# Substitutions in a minibinder against an HpcH/HpaI aldolase family protein

The target was a Planctomycetaceae protein of the HpcH/HpaI aldolase/citrate lyase family, or possibly one domain of it. Its site consisted mainly of loops and helices, mixing hydrophobic and glycine-rich stretches with charged side chains.

Target sequence: MQYLFITDCPEIARYVDQCGVDRIFIDLEILGKVKRQGGKDTVISRHKPENVKKVKQAVTNAEVLVRLNPLSSRSTEEIESAIEQGADCLMLPMFRSLEEVEWFCQRVDSRAKVVPLVETVGAMNQLEQIVQVPGVSQIHIGLNDLHLDLELNFMFELMSNGMVEKMATICKHAGIPFGIGGVSTMDQGLVSGKMVLSEHARLGSEWVILSRSFHQRATTLDELQSRIDLNAEIQKVNQIYQTLLGRSQFEIEQDKQALYSAINGIAFRNRSERNAS

Starting minibinder, 93 residues: SEEEDFLLMQKDMKELNKLLKKARKGELTKEDLKEIKKIYKDIEEVFKDEDNFLIRAIKRKMKKFDNMNKEEIIDFIKLMIQLIQNDYFYKDI

Folding the sequences together gives this model.
Amino acid sequence: MQYLFITDCPEIARYVDQCGVDRIFIDLEILGKVKRQGGKDTVISRHKPENVKKVKQAVTNAEVLVRLNPLSSRSTEEIESAIEQGADCLMLPMFRSLEEVEWFCQRVDSRAKVVPLVETVGAMNQLEQIVQVPGVSQIHIGLNDLHLDLELNFMFELMSNGMVEKMATICKHAGIPFGIGGVSTMDQGLVSGKMVLSEHARLGSEWVILSRSFHQRATTLDELQSRIDLNAEIQKVNQIYQTLLGRSQFEIEQDKQALYSAINGIAFRNRSERNAS
Amino acid sequence: SEEEDFLLMQKDMKELNKLLKKARKGELTKEDLKEIKKIYKDIEEVFKDEDNFLIRAIKRKMKKFDNMNKEEIIDFIKLMIQLIQNDYFYKDI
Repeated sequence: MQYLFITDCPEIARYVDQCGVDRIFIDLEILGKVKRQGGKDTVISRHKPENVKKVKQAVTNAEVLVRLNPLSSRSTEEIESAIEQGADCLMLPMFRSLEEVEWFCQRVDSRAKVVPLVETVGAMNQLEQIVQVPGVSQIHIGLNDLHLDLELNFMFELMSNGMVEKMATICKHAGIPFGIGGVSTMDQGLVSGKMVLSEHARLGSEWVILSRSFHQRATTLDELQSRIDLNAEIQKVNQIYQTLLGRSQFEIEQDKQALYSAINGIAFRNRSERNAS
Repeated sequence: SEEEDFLLMQKDMKELNKLLKKARKGELTKEDLKEIKKIYKDIEEVFKDEDNFLIRAIKRKMKKFDNMNKEEIIDFIKLMIQLIQNDYFYKDI
């Protein structure tokens, strides 16, 4: 299991690289994000394009993954700038068609790994073709935005309704590595990080994005270190994941049923509350 | 500030998990009920510019809070936990 950590701060990036983080996730997506997620400043990253190079220079082992804007008239400039600054991976968000992935891969021209972010109905419905596009290196399945586009009642419903497993199967058949959404800390919430990781282990997900519970919205290293012992939290996730990999088929099925029952209970309640509003 | 909102939501999430355990055991005190109301006020402020069905459901149920039975209080705490975890902590992903 590889870990993605969201930051554009070079000092934080250097530190989390030493803690065993595998990729630094620099999020440059701003177009349409506020409208899509119903927020204002809380949904817009304050990451700066000029920090890609600084982060790349600060890390030793970790890759630099950059999430660009959805395709627009500025996409060629955004792609060239990220590559010039040393981005190892480019993530394309909010695409809806095979043609968008083809265009993006042609522009990148194998100068970086291309990671299409599957977070729309159109992307999901064309995934079998998308994984065949020359230049597609990896797939990330975006649970939050995909569930909004599908008008589902809970983002993890994508796991219990079989859609994530279908996408995982498509990626595995094509020999394309994939990741699924993000993870919270192991012991919090109605659907815990451990429960989510149990499905990652069953499906063969290769990476996960560490949520706000890990990066703490810190903008300096001192802030991060004062708010969380990141090394201890990553070691906890590693130990839990190794235990999950050692499960019998019976234990795997029991964890799946417990997860799906919890998800479906929340989704049912959410549908009732949505209808009453 | 956004940093103040994050620290508040992190603190309130920990407190909601404790309150949920007490609610399931039927051990909520008058002070615990006041804490639930305080956490609601924190949520109302942090999410003041957002409009989604969970926020609307929480607001609607808060109007009836003083008359909730044990199961209704448990469900109310669960809605607040879900909002913070899934619509705040997971929002960047």

Initially, binder helix 4 lay against target Phe154, Leu190 and Arg269, helix 3 faced target Glu273, and helix 1 met target Gln216 and Arg217. All structures and binding outcomes here came from computation rather than experiment. Each mutant was made from, and compared with, the best design up to that point, termed the current lead.

## 1. D51I

The binder was altered by D51I, and its predicted grip on the target loosened. Neither aspartate nor isoleucine made a lasting target contact from this binder loop, so direct contacts did not explain the result. Elsewhere, target Arg217 lost its contact with binder Phe6 and gained a salt bridge to binder Asp92. The substitution was dropped.

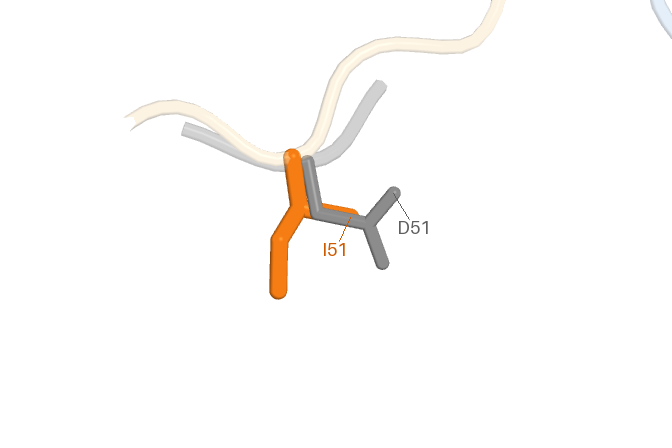
The D51I site, with no target residue near enough to draw; close-ups show the old side chain in gray, the new in orange and target residues in blue. Here and below, any dashes link polar atoms that lie close in one sampled model; some don't hold up in repeat predictions, and the text doesn't count them.

## 2. Y88F

With Y88F, predicted binding stayed about where it was. This helix 4 residue hydrogen-bonded to target Arg212 through its backbone, and the bond survived removal of the ring hydroxyl. The hydroxyl therefore appeared dispensable, although neighbouring binder Phe89 ceased to rest against that arginine. The current lead kept tyrosine.

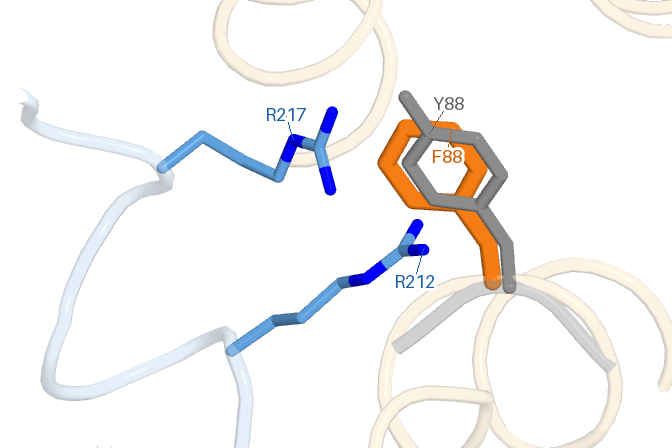
Y88F beside target Arg212 and Arg217.

## 3. R56K

The R56K mutant was predicted to associate about as readily as the current lead. Arginine and lysine each only grazed target Ser277 from helix 3, and the exchange preserved a long, positively charged side chain at the edge of the interface. Arginine was retained.

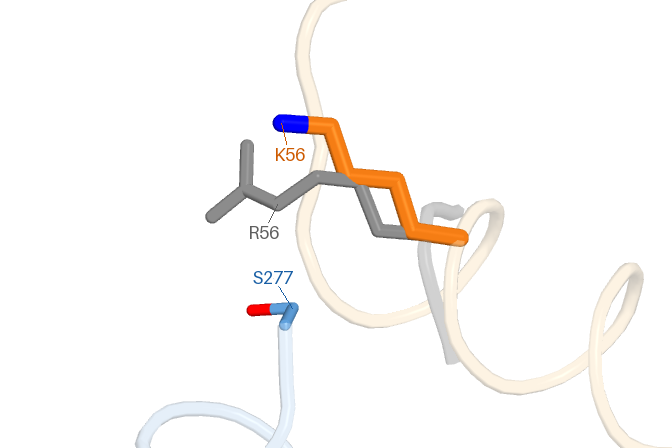
R56K with target Ser277.

## 4. Q85E

Introduced into the binder, Q85E was an improvement for modelled binding. In helix 4, glutamine had touched target Gly189 and hydrogen-bonded to target Ser184 and the backbone of Gln188, Leu190 and Val191. Glutamate, which lacks the amide's hydrogen-bond donor, held no persistent contact in this model, while binder Leu79 gained one with target Glu273. These changes did not readily account for the gain. The mutant became the current lead.

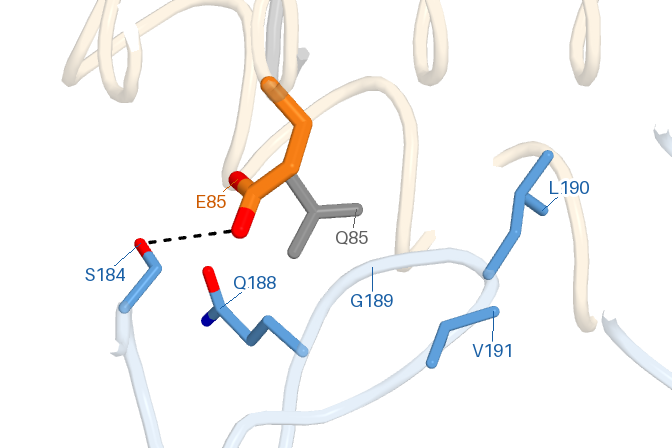
Q85E with target Ser184 and the stretch from Gln188 to Val191.

## 5. Q82Y

The current lead was altered by Q82Y, which greatly loosened its computed grip. Binder Gln82, in helix 4, had hydrogen-bonded to target Arg269 and Asn270. Tyrosine kept a bond to target Asn270 and pressed against target Phe154 and Ile266, but lost the arginine. Binder Asn17, Leu79 and Asp92 also lost interactions, suggesting that the ring was accommodated at a cost to the wider interface. Glutamine stayed.

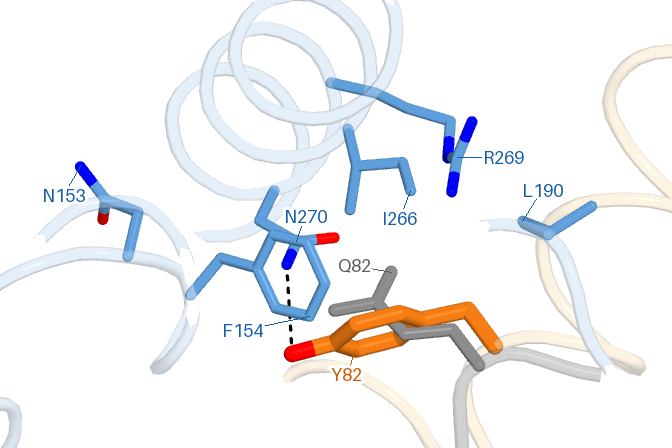
Q82Y among target Phe154, Ile266, Arg269 and Asn270.

## 6. A57N

When it came to A57N, predicted binding became much worse. Both side chains lay against target Glu273 from helix 3, but binder Asn17 lost its bond to the backbone of target Gly189, and binder Leu79 parted from target Arg269. The larger, polar asparagine may have prevented the helix from seating closely. Alanine was kept.

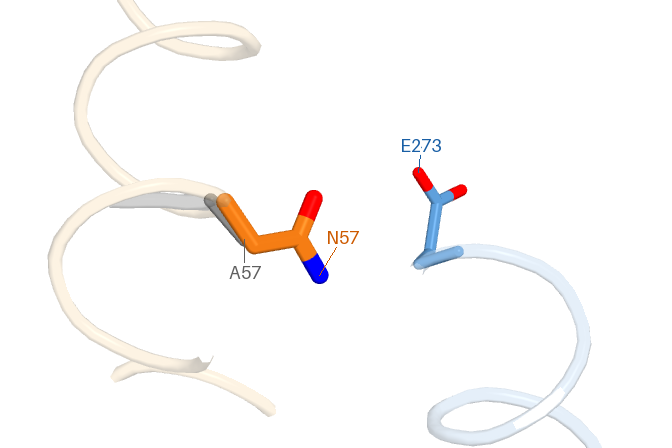
A57N facing target Glu273.

## 7. R56D

The R56D mutant was expected to associate less readily than the current lead. Aspartate lost the faint contact that arginine had made from helix 3 to target Ser277. Since lysine had been tolerated, length or charge probably mattered, and an acid may have been unwelcome on a helix facing target Glu273. The substitution was not carried forward.

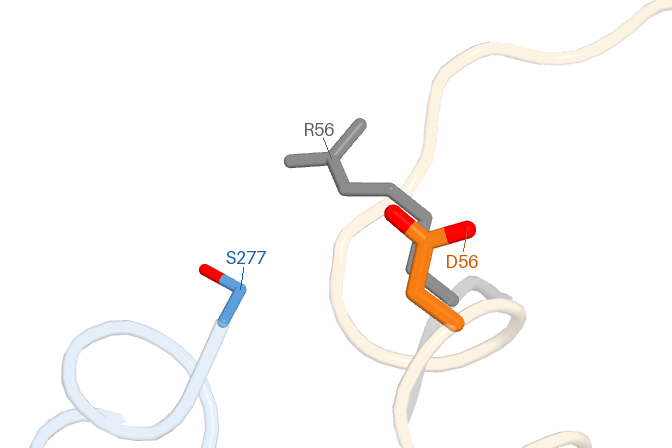
R56D shown with target Ser277.

## 8. K78E

Placed in helix 4, K78E was a predicted gain for binding. Glutamate preserved lysine's contact with target Leu190 and added a salt bridge to target Arg269. That arginine also paired with binder Asp75, while giving up its hydrogen bond to binder Gln82. Replacing a like charge near the arginine with an opposite one plausibly supplied the benefit. K78E joined Q85E in the current lead.

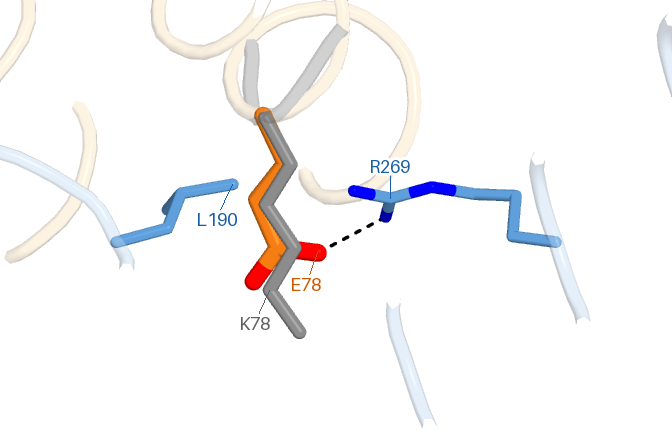
K78E beside target Leu190 and Arg269.

## 9. E85Q

The binder was altered by the reversion E85Q, leaving its predicted grip much as it was. In the current lead, binder Glu85 now hydrogen-bonded to target Ser184. Glutamine kept this bond and recovered those to the backbone of target Gln188, Leu190 and Val191. The extra bonds brought no advantage, perhaps because burying polar groups also costs their bonds to water. Glutamate remained, although its earlier edge was not evident in this background.

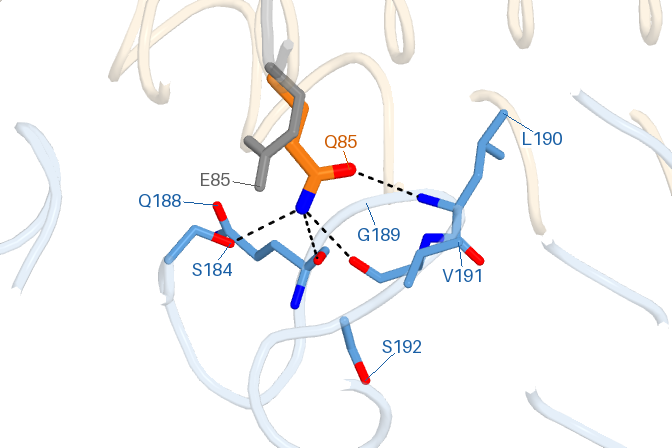
E85Q with target Ser184 and the stretch from Gln188 to Ser192.

## 10. Q82F

With Q82F, modelled binding became far worse. Phenylalanine lay against target Phe154, Ile266 and Asn270 but could not reproduce glutamine's hydrogen bond to the last, and binder Asn86 lost contact with target Phe154. Tyrosine had kept that bond and also fared very poorly, so aromatic bulk seemed the shared problem. The current lead was unchanged.

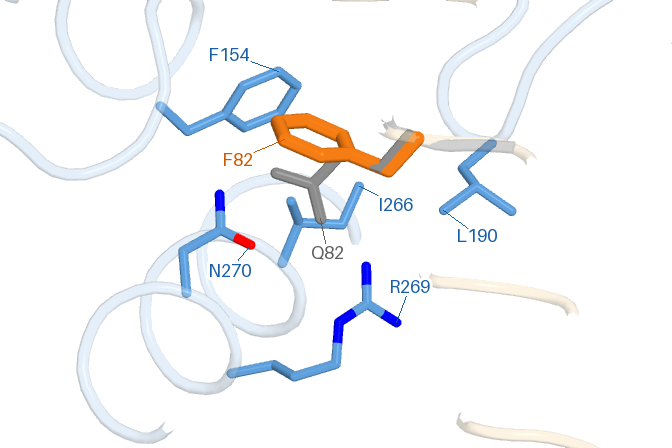
Q82F among target Phe154, Leu190, Ile266, Arg269 and Asn270.

## 11. D75P

The D75P mutant was computed to associate about as readily as the current lead. Aspartate's salt bridge from helix 4 to target Arg269 gave way to a glancing contact, while binder Leu79 regained its contact with target Glu273. The bridge appeared expendable, possibly because binder Glu78 already engaged the same arginine. Proline was not adopted.

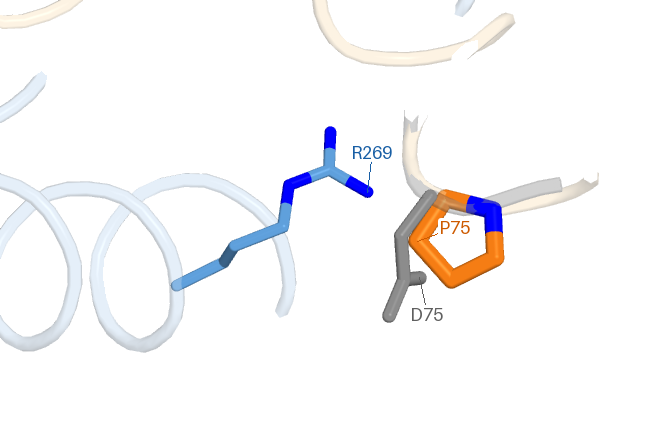
D75P near target Arg269.

## 12. Q82M

Introduced into the current lead, Q82M was a setback for predicted binding. Methionine exchanged the hydrogen bond to target Asn270 for hydrophobic contacts with target Phe154, Leu190 and Ile266, and binder Asn17 lost its hold on target Gln188 and Gly189. The penalty was smaller than for the aromatic residues, consistent with a flexible chain that fitted more easily but lacked glutamine's polar end. Glutamine was again retained.

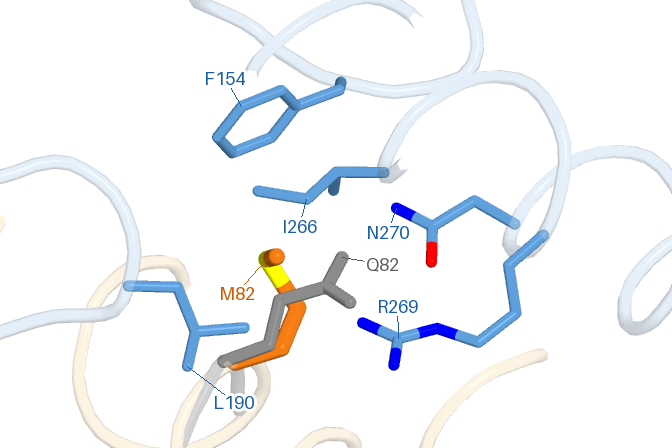
Q82M with target Phe154, Leu190, Ile266, Arg269 and Asn270.

## 13. D75Y

The binder was altered by D75Y, and its predicted grip tightened. In place of the salt bridge, tyrosine rested against target Arg269 and Glu273 and hydrogen-bonded to the latter. Binder Gln82 gained contact with target Phe154, whereas binder Leu79 left target Arg269. A broad ring with a hydroxyl probably suited this oppositely charged pair by engaging both residues, as neither aspartate nor proline had done. D75Y entered the current lead.

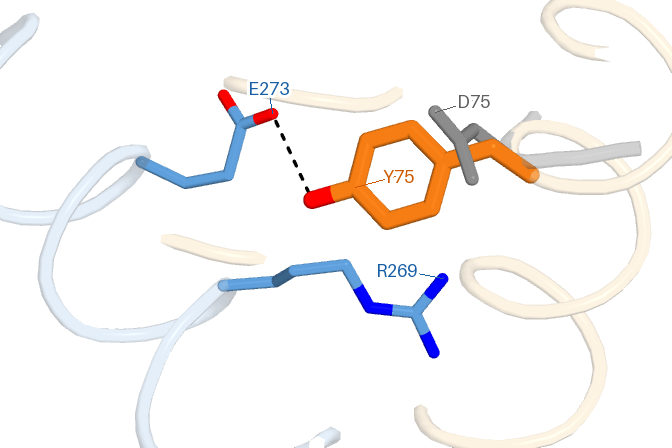
D75Y beside target Arg269 and Glu273.

## 14. K91T

As for K91T, computed binding got worse. At the end of helix 4, lysine had brushed target Gln37 and Arg212; threonine instead made marginal contacts around target Ile6, Gly181, Gly182, Ile209 and Ser211. New backbone hydrogen bonds formed, but binder Phe6, Ile81 and Gln82 each lost some packing, suggesting a shift to a less favourable pose. Lysine was kept.

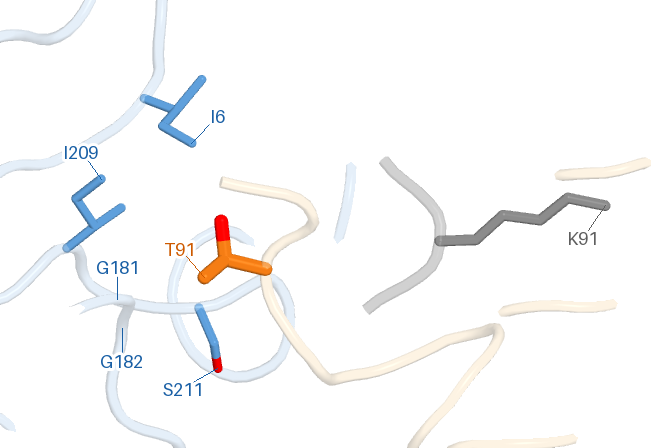
K91T, with the old binder superimposed on the new pose, near target Ile6, Gly181, Gly182, Ile209 and Ser211.

## 15. E78L

The E78L mutant was predicted to associate less readily than the current lead. Leucine maintained the helix 4 contact with target Leu190 but forfeited the salt bridge to target Arg269, and the contacts of binder Ile81, Gln82 and Glu85 rearranged. Because lysine, leucine and glutamate all reached target Leu190, negative charge was the likeliest source of glutamate's advantage. Glutamate stayed.

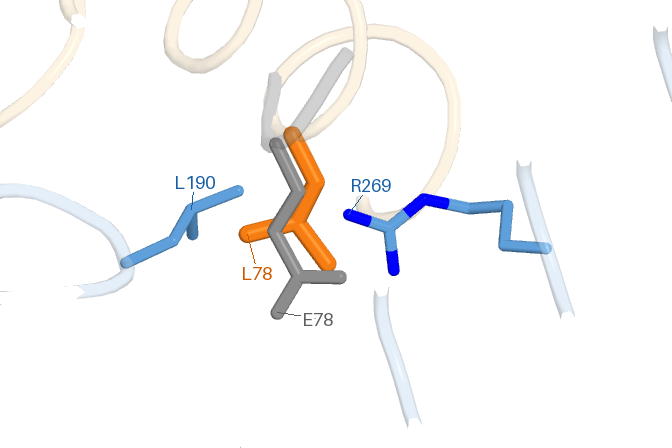
E78L with target Leu190 and Arg269.

## The best design and what the target favoured

The best design overall carried D75Y/K78E/Q85E. It was predicted to bind far better than the starting minibinder, and its interface was modelled with confidence.

Final sequence: SEEEDFLLMQKDMKELNKLLKKARKGELTKEDLKEIKKIYKDIEEVFKDEDNFLIRAIKRKMKKFDNMNKEEIIYFIELMIQLIENDYFYKDI

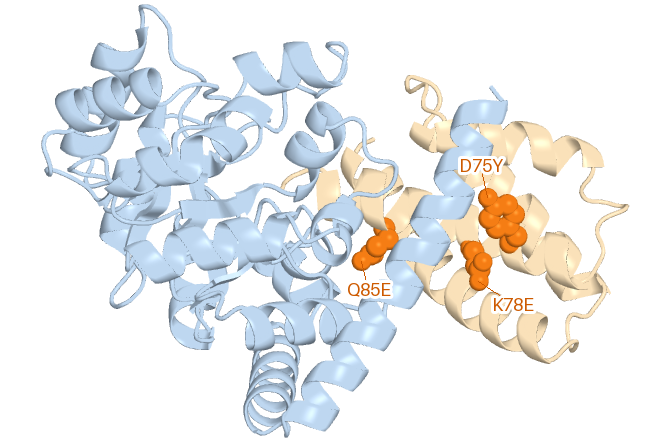
The final complex, with the target pale blue, the binder pale orange and the D75Y/K78E/Q85E side chains as orange spheres.

The predictions favoured a binder whose helix 4 complemented target Arg269, Asn270 and Glu273, with tyrosine at binder position 75, glutamate at 78 and glutamine at 82. Glutamate at binder position 85 helped initially, but glutamine later served about as well. Helix 3 was best served by a small residue at 57 and a long, basic one at 56, while binder position 88 accepted tyrosine or phenylalanine.

Other parts of the modelled interface were never varied, so their importance was inferred from contacts alone. Binder Arg60 and Lys61 paired with target Glu273, binder Phe53 lay along the same target helix, and binder Phe6 covered target Arg212, Gln216 and Arg217. Near the binder's C-terminus, Tyr90 met target Met155 and Phe156, Asp92 paired with target Arg212, and Ile93 reached target Ile209.

The predictions disfavoured aromatic residues or methionine at binder position 82, asparagine at 57, aspartate at 56, lysine or leucine at 78, isoleucine at 51 and threonine at 91. Across the series, they rewarded side chains of suitable size and charge more consistently than those that simply added contacts.